A phenylalanine on one of the target's strands offers a greasy ring in a site otherwise rich in arginines and polar side chains. The target is a TIGR03066 family protein from Gemmataceae, or possibly one domain of it, and the binder is a 64-residue minibinder with three helices. None of these binders has been made or assayed, so every structure and outcome is a computed prediction.

Target sequence: MKRFAAVVIALAVVGIARAEEKANPTGTWKWTTEFGGKKRETTLKLKLEGDKLTGSMPGRQNTETKIENGTFKNGEVSFTVTREFQGNKVTSKYTAKITGDTMKGTIETERDGKTQKRDFEAKRATD

Starting binder: QNSYSEEEKQELVQFLAQQLQNAGLDYDREDVEAALDMVLKEIDGKEVNEQELMKKFAAVYLRD

Co-folded model of the target and the binder:
């Protein structure tokens, strides 16, 4: 009886461990957003070194916006991106779960004292 | 002044693109124009000062 219980527990643990073990934030992630009636691809590059999550969002003209406050815990990434133009800051907070080659979560952007929330689903890319 | 001619709009697009470039921000002229069109539609002919216009533009253009 204890051997059957241990085997069942081990299978459940192995199943959970495999899912968490496959959750690797390091890499290039891409998703599509809509802007002005056209679709734009967003690129996110993440790197996990130990427990430190860093990354950036490359743009055109060789620009790059670094992420801030990056964390990876229990298969979940969390970070912020802040951009400023003409003294106006726009901050977006990302929270997402990674399953294999899929990152799925939400983006919270603060506008006019209100938080606007959008779902996003990114796929791991070769770039 | 309450409606922008196409020429006035293109001058503003060029100005905004230049300011984005000076700030080291990613830009594309079509995206700047699209964002400006959204802002101009939102204000719907009401007079707004330059600072309010820039605030509305930044909120549209820099969002993720």
């Amino acid at each position: 009886m204890k051997r059957f219980a241990a085997v069942v527990i081990a299978l459940a643990v192995v199943g959970i461990a495999r899912a968490e073990e496959k959750a690797n934030p390091t890499g290039t992630w891409k998703w599509t957003t809509e802007f002005g009636g056209k679709k734009r691809e967003t690129t996110l590059k993440l790197k996990l070194e130990g427990d430190k999550l860093t990354g950036s969002m490359p743009g055109r003209q060789n620009t790059e916006t670094k992420i801030e406050n990056g964390t990876f815990k229990n298969g979940e990434v969390s970070f912020t991106v802040t951009r400023e133009f003409q003294g106006n800051k726009v901050t977006s907070k990302y929270t997402a779960k990674i399953t294999g080659d899929t990152m799925k979560g939400t983006i919270e952007t603060e506008r006019d004292g209100k938080t606007q929330k959008r779902d996003f689903e990114a796929k791991r890319a070769t770039d | 002044q309450n409606s922008y001619s196409e020429e006035e709009k293109q001058e503003l697009v060029q100005f905004l693109a230049q300011q984005l470039q000076n700030a080291g921000l990613d830009y594309d002229r079509e995206d700047v124009e699209a964002a400006l069109d959204m802002v101009l539609k939102e204000i719907d002919g009401k007079e707004v000062n330059e600072q309010e216009l820039m605030k509305k533009f930044a909120a549209v253009y820099l969002r993720d």

That phenylalanine is the target's F85, and binder helices 1 and 3 gather around it. Helix 2 lies against target F35, while the binder's D26, D28, E30 and D31 pair with target K38, R40 and R60. Every change is made to the binder, and each variant is compared with the incumbent, the best design so far.

What do K55T and A58L do in helix 3, where K55 rests on target N88 and A58 on F85 and N88? Predicted binding is greatly reduced. T55 only grazes the target. L58 keeps both partners, but binder L16 and F57 lose F85, suggesting that the larger side chain crowds its neighbors off the ring.

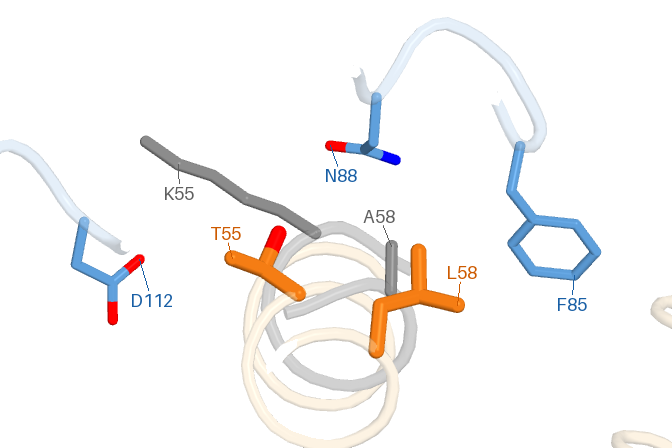
A58L and K55T near target F85, N88 and D112, with old side chains gray, new ones orange and target residues blue. Here and below, any dashes link polar atoms that lie close in one sampled model; some don't hold up in repeat predictions, and the text doesn't count them.

How do A35R and L62K fare, when A35 in helix 2 touches target F35 and L62 in helix 3 lies against R83, E84, F85 and V90? The variant is far inferior by the score, and it cannot be placed reliably on the target. Both changes put positive charge into nonpolar contacts on an already basic surface, a plausible cause.

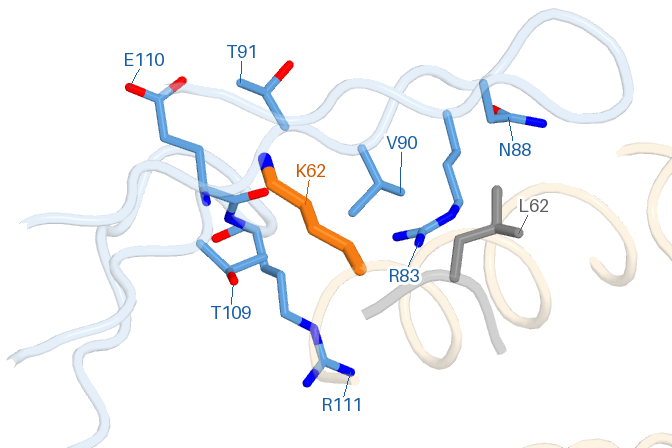
L62K laid onto the earlier pose, with target residues including R83, V90 and R111.

What about A34I, at a helix 2 alanine that brushes target F35 and G36, with L62E at that same leucine? Predicted binding is reduced. The binder docks differently, with I34 against target F85, N88 and R111 and E62 just reaching Q86. Losing the leucine's nonpolar packing may be what unseats it.

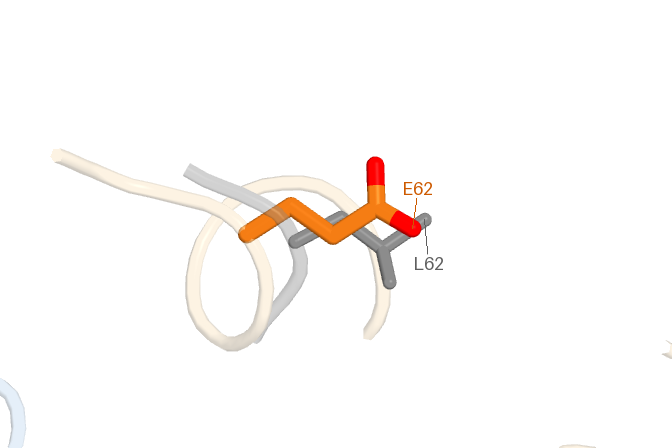
L62E, with the old binder laid onto the new pose and no target residue near enough to draw.

Suppose L16F alters a helix 1 contact with target F85, while D64N neutralizes the last side chain, which pairs with target R83 and hydrogen-bonds to Y94? Predicted binding is sharply reduced, and no dependable pose emerges. A second ring may fit poorly beside F85, though the two changes cannot be separated.

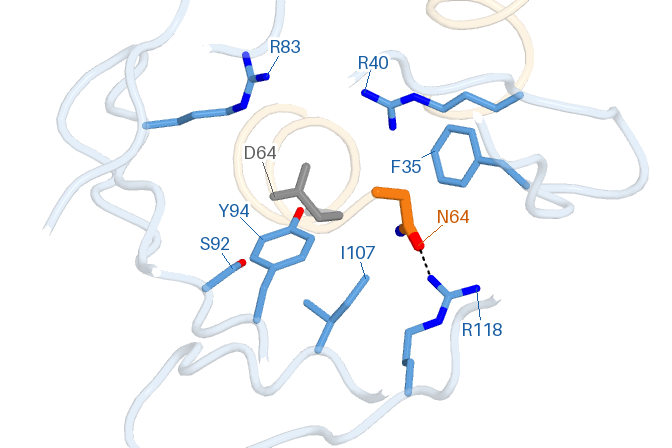
D64N with target residues including R83, Y94 and R118.

What follows from G24F, at a loop glycine that skims target T63, and F57G, at a helix 3 contact with F85? This pair is much inferior by the score, leaving the binder's position uncertain. Glycine at 57 removes a ring and tends to weaken helices, while phenylalanine at 24 may strain the loop.

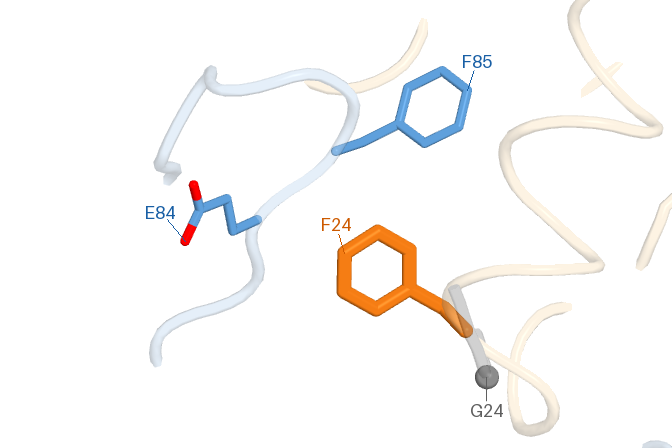
G24F laid onto the earlier pose, near target E84 and F85.

Helix 1's L20 touches target F85, and the loop's Y27 rests on target Q61 with a backbone hydrogen bond, so what do L20K and Y27F bring? Predicted binding is heavily reduced. K20 finds no lasting partner, F27 only brushes target R60, and binder D26 loses its salt bridge to R60. Lysine probably suits the nonpolar cluster poorly, and the loop appears to slip too.

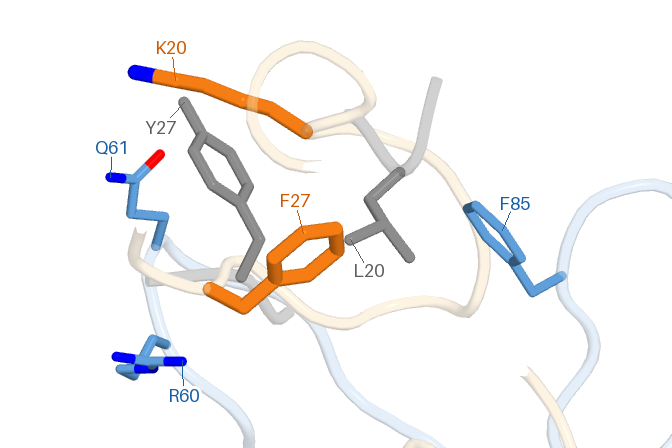
Y27F and L20K near target R60, Q61 and F85.

What happens with A35W, at the alanine against target F35, and R63E, at a helix 3 arginine close to the like-charged target R111? The result is far inferior by the score, with no trustworthy pose. Reversing the charge should ease repulsion, so tryptophan's bulk is a suspect, but there are no contacts to confirm it.

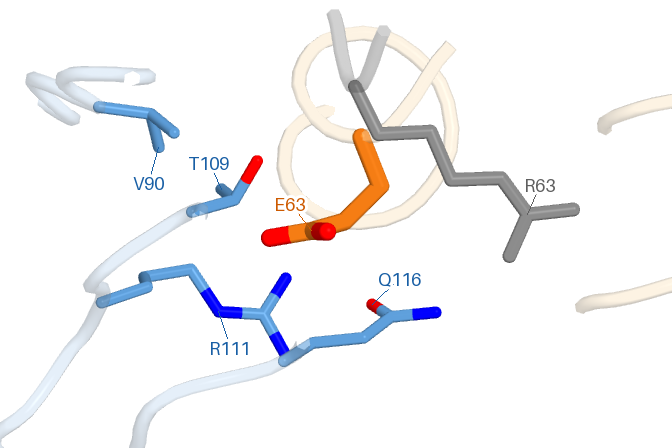
R63E near target V90, T109, R111 and Q116.

What is the effect of D26N, at a loop aspartate that salt-bridges and hydrogen-bonds to target R60, with F57Y, at the ring against F85? Predicted binding is greatly reduced, and the docking is unresolved. Asparagine cannot form the salt bridge, and tyrosine brings a hydroxyl toward nonpolar neighbors; either could be responsible.

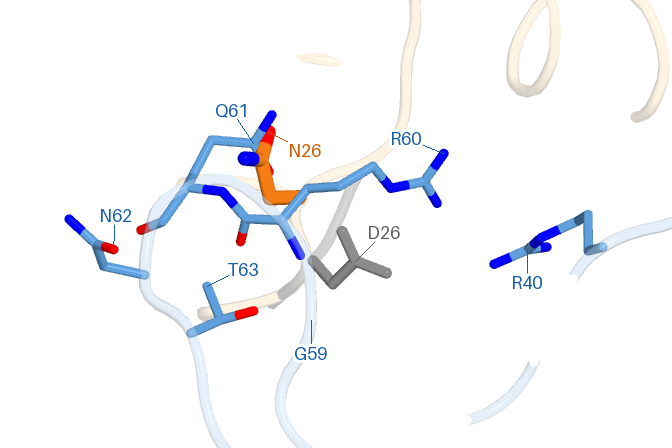
D26N laid onto the earlier pose, near target residues including R40, G59 and R60.

How about K56R, at a helix 3 lysine with no regular target partner, and D64I, at the aspartate bonded to target R83, Y94 and R118? Predicted binding is improved, and this variant becomes the incumbent. I64 settles on target F35 and R40, and the backbone of binder R63 takes over the bond to R118. The new packing may help, but R56 sits near the like-charged target R111 and two salt bridges to K38 disappear, so the contacts explain the gain only partly.

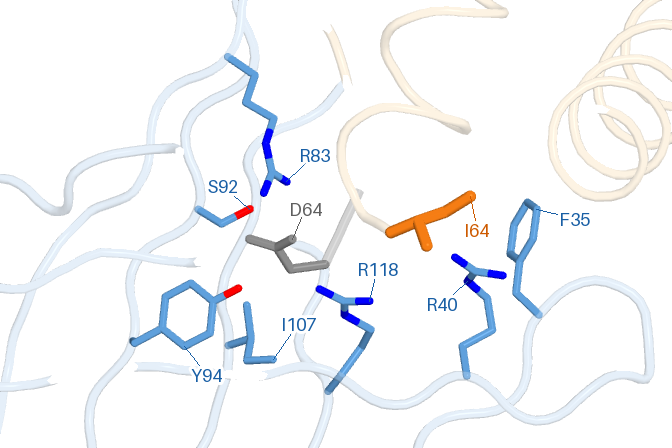
D64I with target residues including F35, R40, R83 and Y94.

With A34 now against target F35 and helix 3's M54 against Q86, what do A34L and M54I do? The variant is far inferior by the score. L34 touches target F35 and G36, and I54 adds F85, but binder Y27 lets go of Q61 and A58 of N88. The leucine may wedge helix 2 out of place.

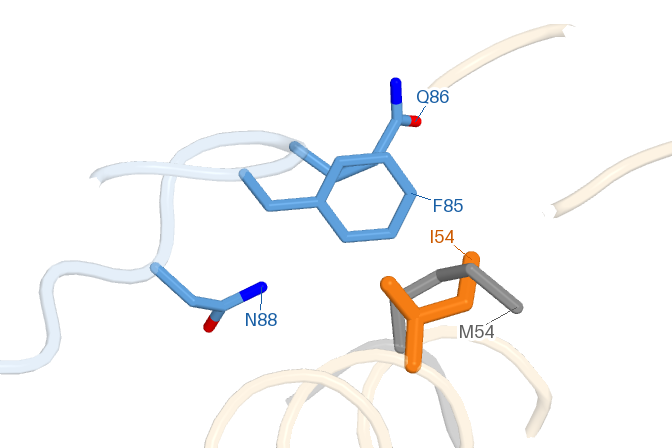
M54I near target F85, Q86 and N88.

What comes of Q19K, at a helix 1 glutamine that touches target F85 and hydrogen-bonds to Q86, and D28P, at a loop aspartate paired with R60? Predicted binding is strongly reduced. K19 touches both residues without the hydrogen bond, and P28 touches R60 without the salt bridge. Losing those polar interactions is the likely cost.

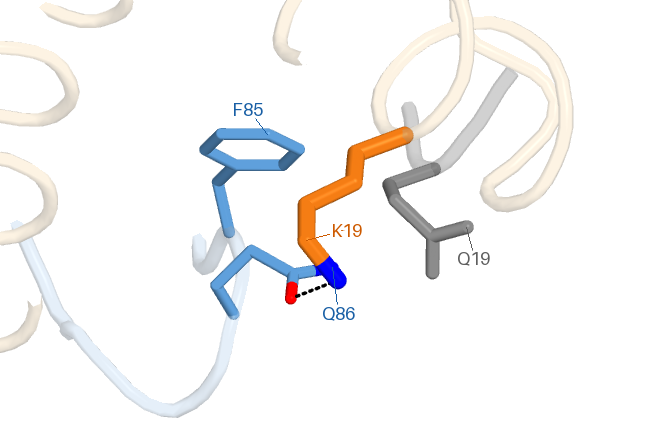
Q19K beside target F85 and Q86.

What if R56I removes the charge near target R111, while I64D restores aspartate where isoleucine touches F35 and R40? Predicted binding is essentially unchanged, and the incumbent stays. I56 hardly reaches R111, and D64 regains its bonds to target R83, Y94 and R118. The binder's end seems to have two workable arrangements, so isoleucine at 64 cannot simply be credited with the earlier gain.

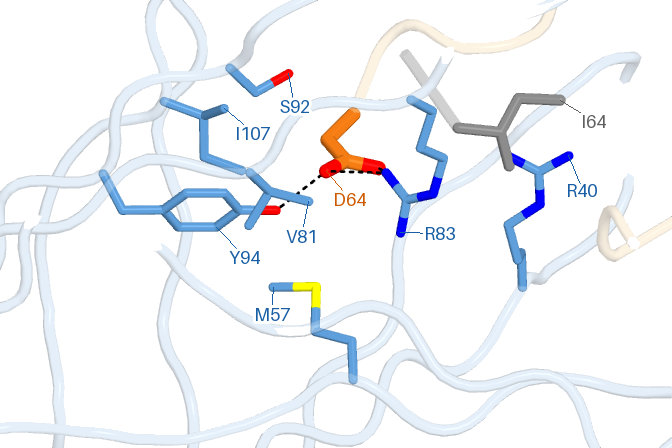
I64D with target residues including R40, R83, S92 and Y94.

Helix 2's E42 pairs with target R111, and A58 sits against F85 and N88, so how do E42D and A58T compare? They are much inferior by the score. D42 keeps the salt bridge and T58 keeps both partners, yet binder L62 loses F85. Once more, a larger residue at 58 seems to displace a neighbor.

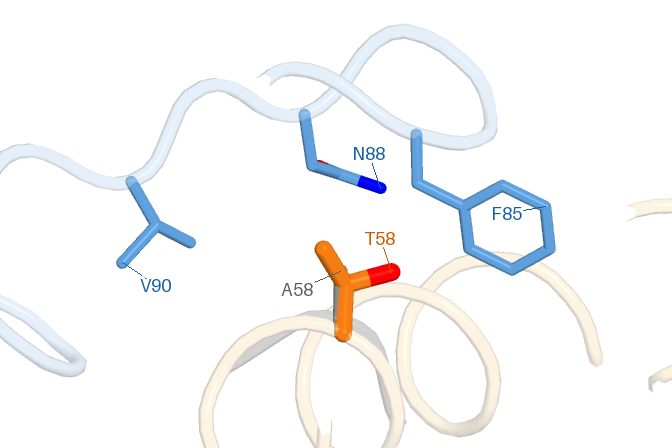
A58T near target F85, N88 and V90.

What happens when Y27F, at the tyrosine on target Q61, is combined with A35W, at the alanine on F35? Predicted binding is reduced. F27 loses the backbone bond to Q61. W35 touches target F35, but binder D31 and A34 no longer do, suggesting that the large ring props the helix away. Salt bridges to target K38 return without making up the difference.

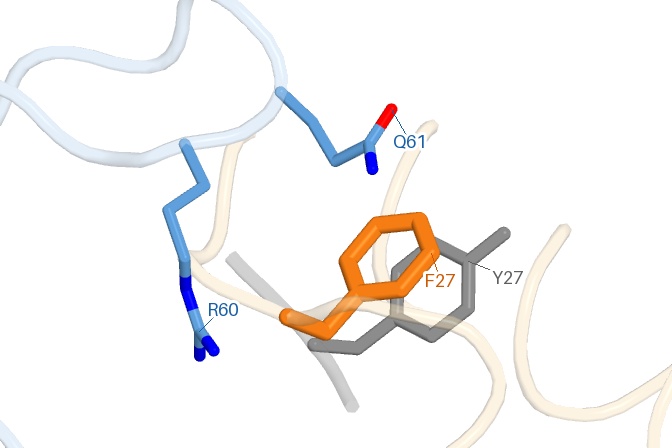
Y27F beside target R60 and Q61.

What does valine do at two places, with A58V against target F85 and N88 and I64V at the contact with F35 and R40? The variant is inferior by the score. V64 moves to target M57, V81 and R83. V58 keeps its partners while binder L16 and F57 lose F85, just as with leucine, which again points to crowding.

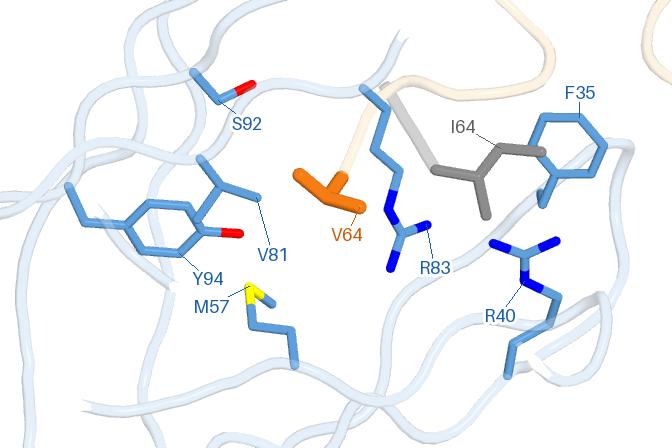
I64V with target residues including F35, M57, V81 and R83.

How do K55F, at the lysine on target N88, and L62M, at the leucine on R83, E84, F85 and V90, turn out? Predicted binding is greatly reduced, and no convincing pose is found. Methionine is nonpolar too, so leucine's shape may matter, or the ring at 55 may be the cause.

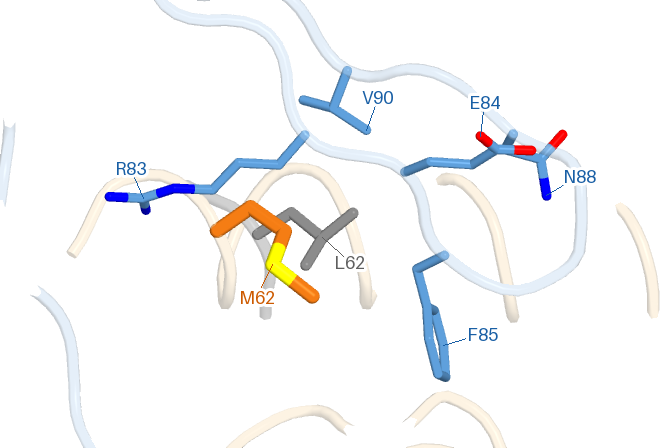
L62M near target R83, E84, F85, N88 and V90.

What about L25R, at a loop leucine on target F85, with R63N, at the arginine whose backbone bonds to the like-charged target R118? By the score, this variant is far inferior. R25 still touches F85 and bonds to the backbone of target E84, and N63 adds hydrogen bonds to R83 and S92. However, binder L16 and Q19 leave F85, and that packing may be worth more than the new bonds.

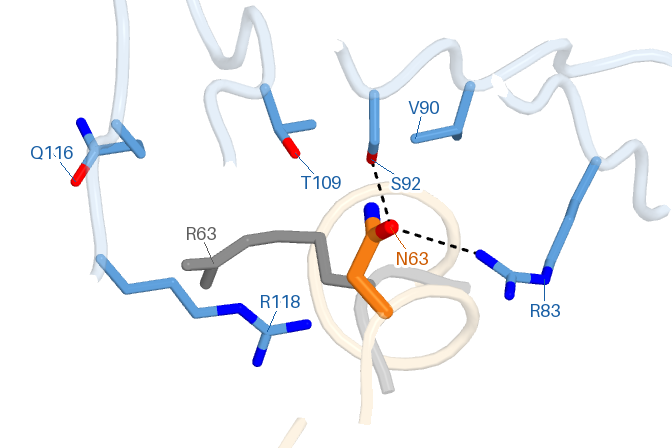
R63N with target residues including R83, S92 and R118.

What results from Y27A, at the tyrosine that rests on and bonds to target Q61, together with M54I, at the methionine on Q86? Predicted binding is improved, making this the new incumbent. A27 keeps the backbone bond, so the ring appears dispensable, and I54 touches target F85 as well as Q86. M54I also appears in the unsuccessful pairing with A34L, which casts suspicion on that leucine, though neither change here is tested alone.

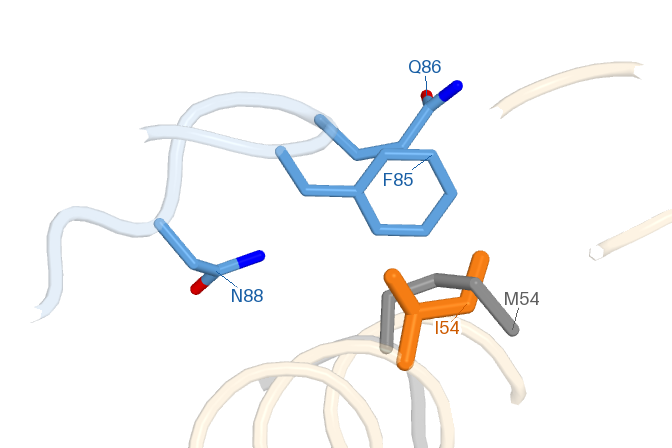
M54I beside target F85, Q86 and N88.

With Q19 and L25 both against target F85, what do Q19K and L25M do? Predicted binding is reduced, and the incumbent stays. Both new residues touch F85, K19 also reaches Q86, and salt bridges to target K38 reappear. The contacts offer no clear reason for the loss.

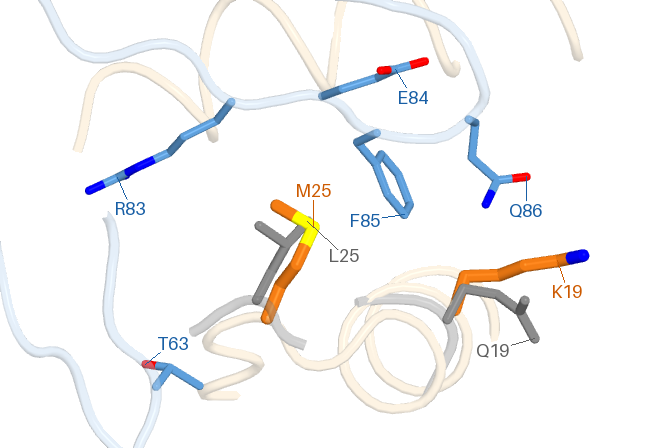
L25M and Q19K with target residues including E84, F85 and Q86.

The best design overall carries Y27A, M54I, K56R and D64I. It is far superior to the start by the score, and its interface is modelled with confidence.

Final binder: QNSYSEEEKQELVQFLAQQLQNAGLDADREDVEAALDMVLKEIDGKEVNEQELIKRFAAVYLRI

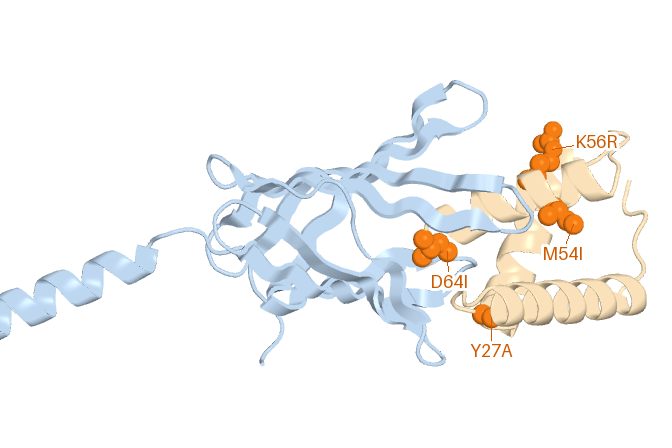
The final complex, with the target pale blue, the binder pale orange and side chains that differ from the start as orange spheres.

The predictions favor a binder that encloses target F85 in closely fitted nonpolar side chains: L16, L20, L25, I54, F57 and L62, with Q19 alongside and a small alanine at 58. Against target F35 they favor alanines at binder 34 and 35, supported by M38 and V60. The target's basic residues call for acidic partners, with binder D26, D28 and D31 at R60, D26 and D31 also at R40, E30 at K38 and E42 at R111. Position 27 appears to need only its backbone bond to target Q61, and position 64 can work as isoleucine or aspartate, depending on its company.

Because the changes come in pairs, the warnings are inferences. The predictions disfavor added bulk at binder 34, 35 and 58, charged replacements for the leucines around target F85, and removal of the acids facing R60. Extra hydrogen bonds or salt bridges do not appear to repay disturbed packing around the target's two phenylalanines.